Q: How can a small helical protein grip a surface where greasy side chains lie beside charged ones? That is the problem posed by this site on an SCP2 sterol-binding domain-containing protein from Pseudomonadota.

Target sequence: MSPRELLHQLPSVFNKVAAGPLRCTIQFIASESAYVTVADGTCTVCDGTAPDADLVVTLSDKYLVELLKGKLNPAIGLMLRKLKAEGNLDLGMSLTSLFDFSKL

Starting minibinder: SNSPKAKKMIAKIEKLKNKIIDKAEELGDLGNEINVEILALENVLARKPDNKALKAKIKDAKAVVKEHKKAISMLAKIHLKLDKLIEELKQ

Predicted starting complex, target first:
Amino acid sequence: MSPRELLHQLPSVFNKVAAGPLRCTIQFIASESAYVTVADGTCTVCDGTAPDADLVVTLSDKYLVELLKGKLNPAIGLMLRKLKAEGNLDLGMSLTSLFDFSKL
Amino acid sequence: SNSPKAKKMIAKIEKLKNKIIDKAEELGDLGNEINVEILALENVLARKPDNKALKAKIKDAKAVVKEHKKAISMLAKIHLKLDKLIEELKQ
Repeated sequence: MSPRELLHQLPSVFNKVAAGPLRCTIQFIASESAYVTVADGTCTVCDGTAPDADLVVTLSDKYLVELLKGKLNPAIGLMLRKLKAEGNLDLGMSLTSLFDFSKL
Repeated sequence: SNSPKAKKMIAKIEKLKNKIIDKAEELGDLGNEINVEILALENVLARKPDNKALKAKIKDAKAVVKEHKKAISMLAKIHLKLDKLIEELKQ
């Protein structure tokens, strides 16, 4: 399954209780880009580039698959330079709270 | 613009950054071990869904995993601050 296809499964593992009132957009940049929007207890995914993202995450397809399958902690990935993050880094650290990657 | 004293301090900070990464990975491994046990306990609970003691154990274990994730995030923030300190010392 491609990383883009995995990204589109994020709504199925979204934790709306953990998200609470959070409103954010997270851009993923890999060979194929997509962005995730969290608002009003819901999560949607769109292909391409968001007009205004709170966090931009750039990584190889390999590391994106590892991230989405719960094999790479985002904070550890950042420290090991397996991913690059710009914007709201607290949001990046919260990815494993917003999504249950163990279920992908 | 790097004095010999600044270069020695940068090397010490780089070593500290590596220790932070090692500790974050250790916490990640421990959190993963707890998650494996949580999944096993959830399977038992599915067969006995009215077991309140087991529900409480699972809730407590999930709280521990959440604290491990918070600790890793705090270590990453310290690592980022150390990166900024190195950049300042190079100026």

A: It has to cover the nonpolar parts without stranding polar groups away from water. All structures and binding changes here are computed, not measured. Each candidate is compared with the baseline, the best design so far, and mutations are always in the binder.

Q: Leu80, on the binder's second helix, brushes the target's Leu78 and Leu89. Does L80E weaken the hold?

A: Yes, the predicted hold is far weaker. No reliable bound arrangement emerges, probably because a carboxylate is costly to shield from water beside leucines.

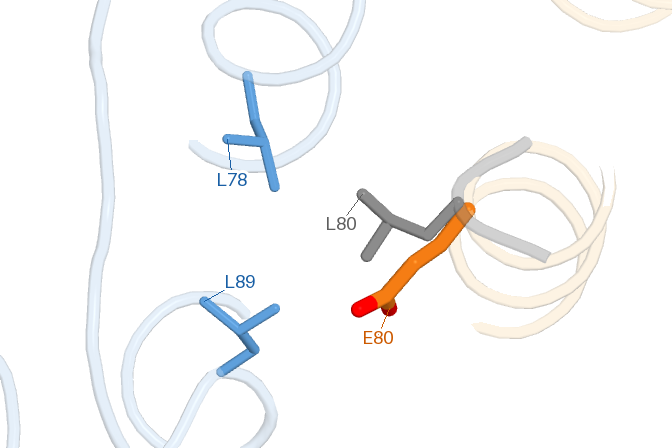
L80E laid onto the earlier pose near target Leu78 and Leu89, with the old side chain gray, the new one orange and target residues blue. The close-ups each come from a single predicted structure, whose polar contacts are dashed; the text follows the consensus of the predictions, so the two can differ.

Q: Ala76, on the same helix, rests against the target's Ala75, Met79 and Met93. What happens to binding with A76E?

A: It likely drops sharply, and the binder's placement becomes uncertain. Those nonpolar neighbors presumably offer nothing to compensate a buried charge.

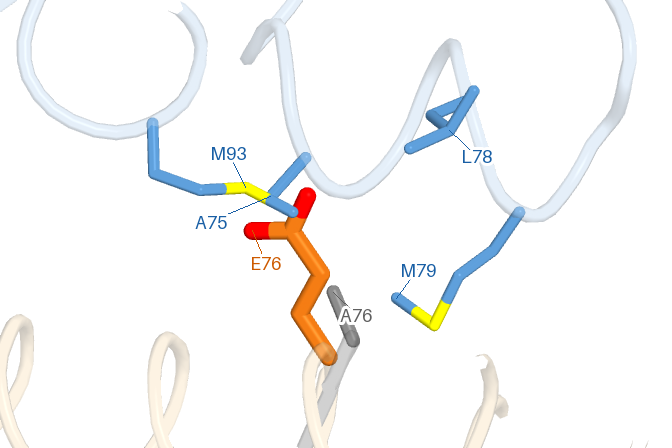
A76E laid onto the earlier pose, with target Ala75, Leu78, Met79 and Met93.

Q: Ile21, on the first helix, lies against the target's Met79 and Leu80. Tell me if I21Q compromises binding.

A: Yes, severely, in the prediction, which yields no dependable complex. Even an uncharged amide seems a poor substitute for branched hydrocarbon here.

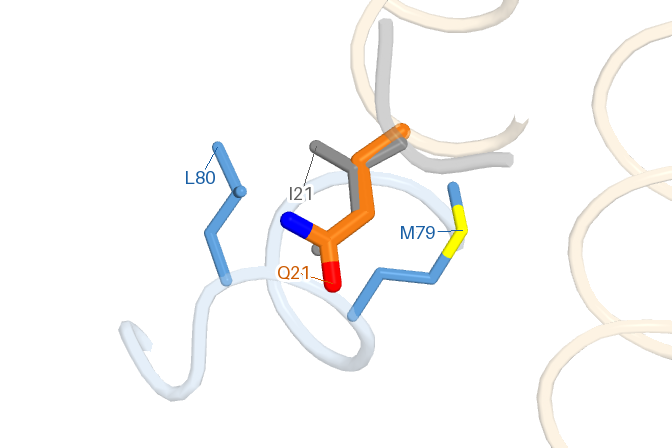
I21Q beside target Met79 and Leu80.

Q: Lys77, on the second helix, forms a salt bridge with the target's Asp90. Would you expect K77E to help engagement?

A: No, it should hinder it greatly, and the docking becomes unreliable. The reversal likely turns attraction to Asp90 into repulsion.

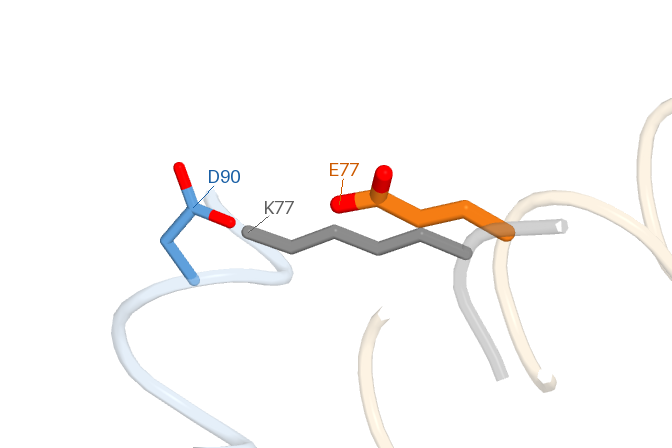
K77E beside target Asp90.

Q: Glu25, on the first helix, grazes the target's Ile76 and Leu80. Does E25D loosen the grip?

A: Yes, the modelled grip is much looser, with no trustworthy pose. Such light contacts hardly explain that. Aspartate does hold its charge nearer the backbone and favors helices less, which may matter.

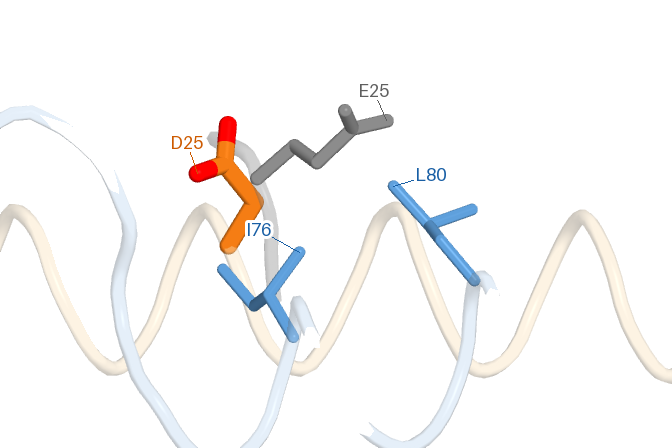
E25D beside target Ile76 and Leu80.

Q: Next door, Ala24 lightly meets the target's Ile76 and Met79. What happens to binding with A24H?

A: It likely falls steeply, and the binder finds no convincing placement. A bulky, polar ring may not fit where a methyl group sits.

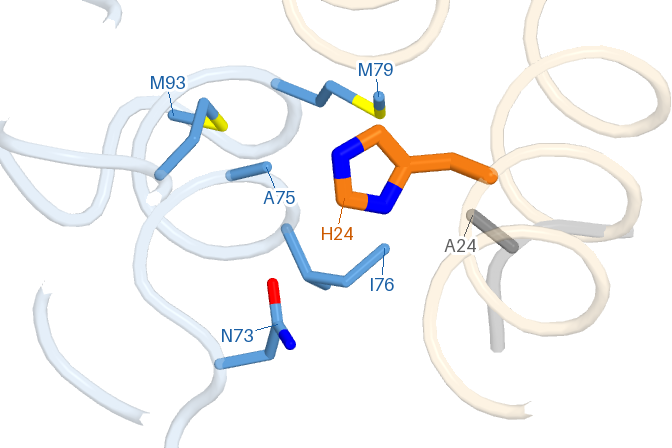
A24H with target Asn73, Ala75, Ile76, Met79 and Met93.

Q: His79, on the second helix, leans on the target's Met79. Tell me if H79F compromises binding.

A: It doesn't; it strengthens predicted binding, and H79F enters the baseline. Phe79 meets the same methionine, so the gain plausibly comes from a less polar ring, which suits that sulfur-containing side chain and sheds water more easily.

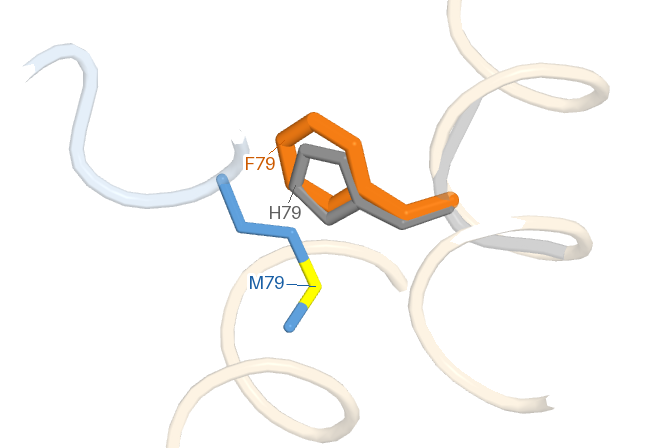
H79F beside target Met79.

Q: The binder's Ile21 contacts the target's Met79 and Leu80, its Ile72 contacts Ile76, and its Phe79 contacts Met79. Would you expect I21V/I72L/F79I to help?

A: No, it should hinder engagement badly, leaving no credible complex. All these side chains stay nonpolar, so size and shape probably matter too, though no single mutation can be blamed.

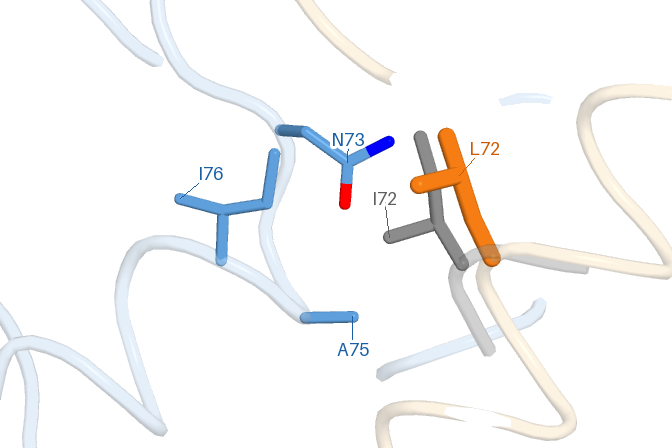
I72L laid onto the earlier pose, with target Asn73, Ala75 and Ile76.

Q: Lys69, on the second helix, now only skims the target's Thr96. Does K69Q reduce the hold?

A: No, the computed hold becomes firmer, so K69Q is kept. Gln69 hydrogen-bonds to Asn73 in a target loop. A neutral amide can both donate and accept hydrogen bonds, which likely suits asparagine better.

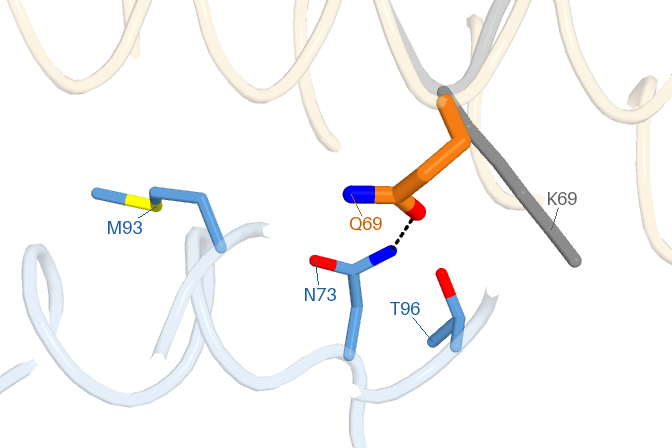
K69Q with target Asn73, Met93 and Thr96.

Q: Leu16 and Gly28, on the first helix, make no lasting target contact, while Ala76 sits against the target's Ala75, Met79 and Met93. What happens with L16T/G28S/A76F?

A: Binding likely goes up, and all three join the baseline. Phe76 keeps alanine's partners and also reaches the target's Leu78 and Leu89. Ser28 grazes the target's Asn73 and Ile76, while Thr16 stays out of contact. The binder's Ile72 loses its packing against Ile76, as does its Leu80 against Leu78.

Filling a nonpolar hollow is an appealing explanation, and would fit glutamate faring badly at position 76, but the ring's contribution isn't isolated.

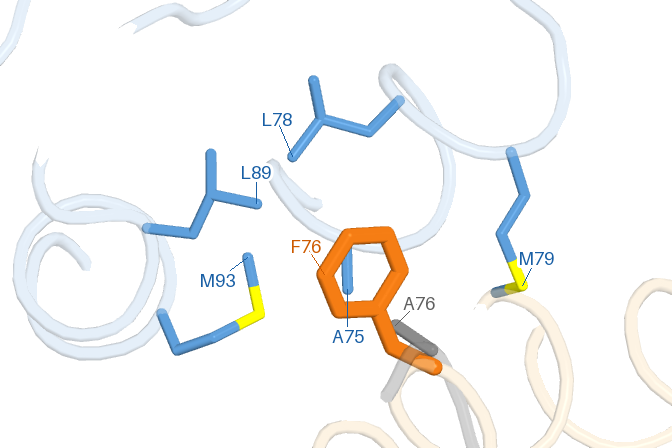
A76F with target Ala75, Leu78, Met79, Leu89 and Met93.

Q: Asn32, on the first helix, just reaches the target's loop residue Gly70. Tell me if N32Q compromises binding.

A: No, predicted binding is intact but no better, so the baseline stands. The longer amide still only brushes Gly70, apparently adding little.

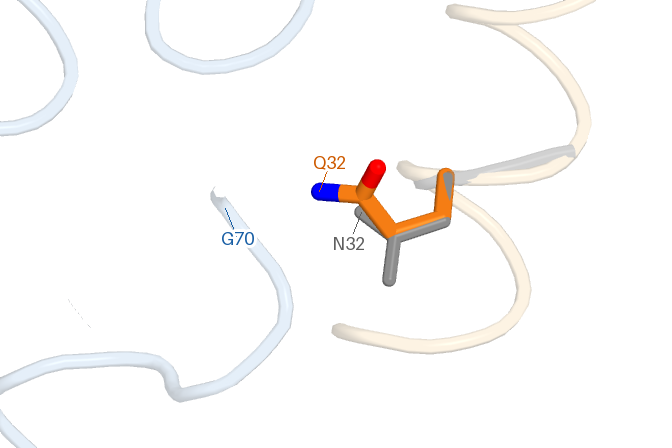
N32Q beside target Gly70.

Q: Asp29, on that helix, has no persistent partner on the target. Would you expect D29S to help?

A: No, modelled engagement seems unaffected, and the mutation isn't kept. Serine finds no partner either, so this charge probably matters little.

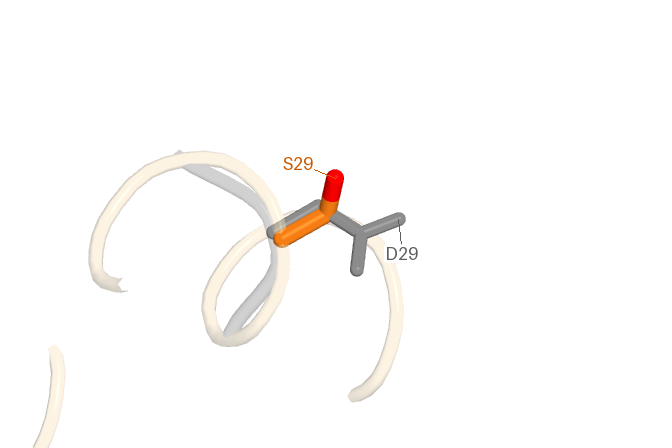
D29S, with no target residue close enough to draw.

Q: Asn32 skims the target's Gly70, while Lys66 and Leu85, on the second helix, lack stable target contacts. Does N32Q/K66A/L85Q weaken the hold?

A: No, the predicted hold is about the same, and the baseline stays. Gln32 now hydrogen-bonds to the backbone of Gly70, while Ala66 and Gln85 remain out of contact. A bond at the rim may merely replace one with water.

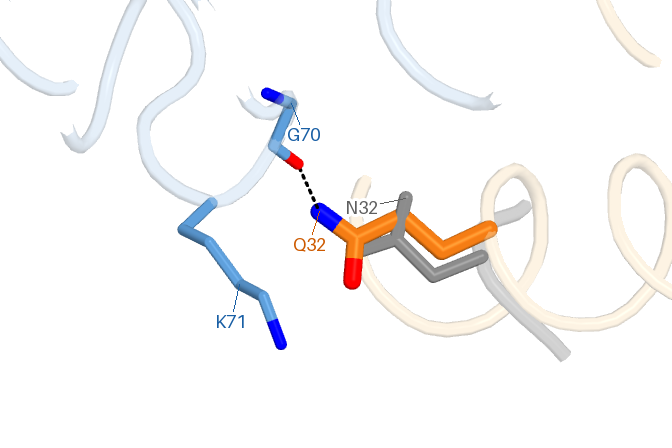
N32Q with target Gly70 and Lys71.

Q: Glu42, on the first helix, forms a salt bridge with the target's Lys103. What happens to binding with E42Y?

A: It likely goes down, so Glu42 stays. Tyrosine makes no lasting contact, and the binder's Leu39 also comes away from Lys103. The charge pair probably holds that lysine where leucine can lie along its hydrocarbon stem.

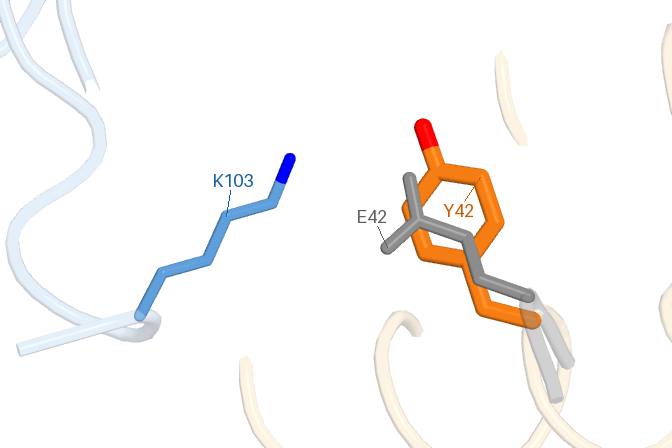
E42Y beside target Lys103.

Q: The binder's Leu80 now has just a light contact with the target's Leu89. Tell me if L80F compromises binding.

A: Yes, computed binding suffers, and leucine is retained. Phe80 settles against the target's Leu78 and Met79, but the binder's Phe76 loses Met79 and Leu89. The rings seem to compete for one patch. Given L80E, this position apparently prefers a nonpolar side chain of moderate size.

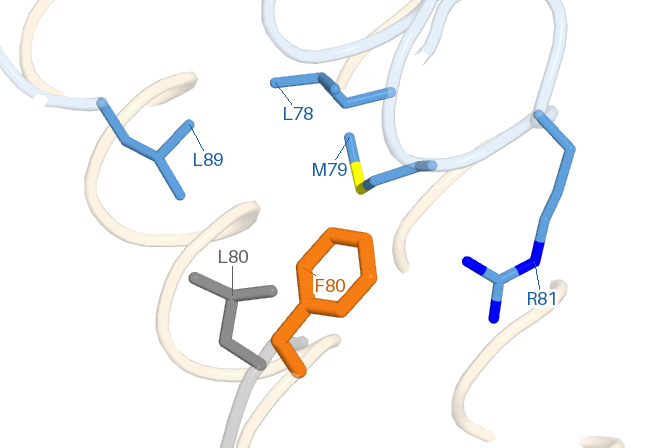
L80F with target Leu78, Met79, Arg81 and Leu89.

Q: On the first helix, Ile20 grazes the target's Met79, Ala24 now nestles against its Ile76, and Leu39 lies along its Lys103. Would you expect I20L/A24E/L39V to help?

A: No, it should hinder engagement greatly, with no dependable pose. A large, polar residue at 24 is a suspect, echoing A24H, but the other mutations could contribute.

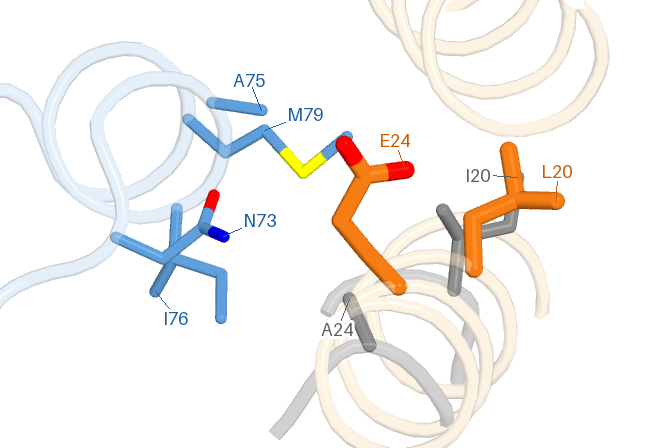
A24E and I20L with target Asn73, Ala75, Ile76 and Met79.

Q: Which design comes out best overall?

A: The one carrying L16T/G28S/K69Q/A76F/H79F. It is predicted to bind far better than the start, with a confidently modelled interface.

Final sequence: SNSPKAKKMIAKIEKTKNKIIDKAEELSDLGNEINVEILALENVLARKPDNKALKAKIKDAKAVVKEHQKAISMLFKIFLKLDKLIEELKQ

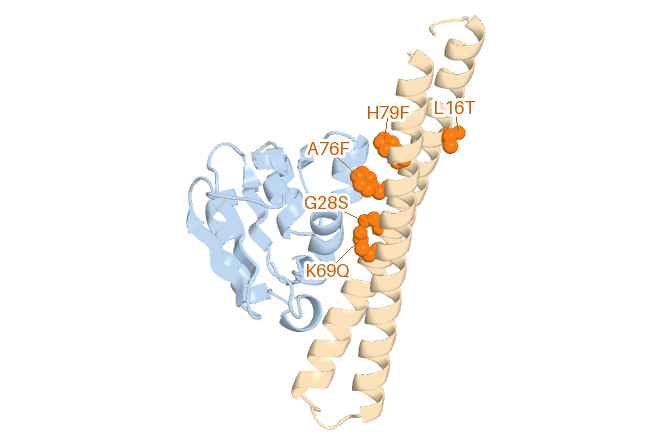
The whole final complex, target pale blue and binder pale orange, with side chains that differ from the start as orange spheres.

Q: What does this target want from a binder?

A: The predictions favor a closely fitted nonpolar center. The binder's Phe76 spans the target's Ala75, Leu78, Met79, Leu89 and Met93, while its Phe79 and Ile21 also cover Met79. Position 24 seems best kept small against the target's Ile76, and position 80 as leucine. The binder's Ile72 and Ser73 add packing against the target's Asn73 and Met93, respectively.

Around that center, they favor matched polar partners: the binder's Gln69 for Asn73, and its Glu42, supported by Leu39, for Lys103. They also favor keeping the binder's Glu25 and Lys77, although the latter's starting salt bridge to Asp90 isn't among the final design's main contacts.

They disfavor charges or amides in the greasy patch, an acid facing the target's Asp90, bulk at binder position 24 and a competing ring at 80. Even swaps among nonpolar residues can be costly in combination, while the changes tried at binder positions 29 and 32 make little predicted difference.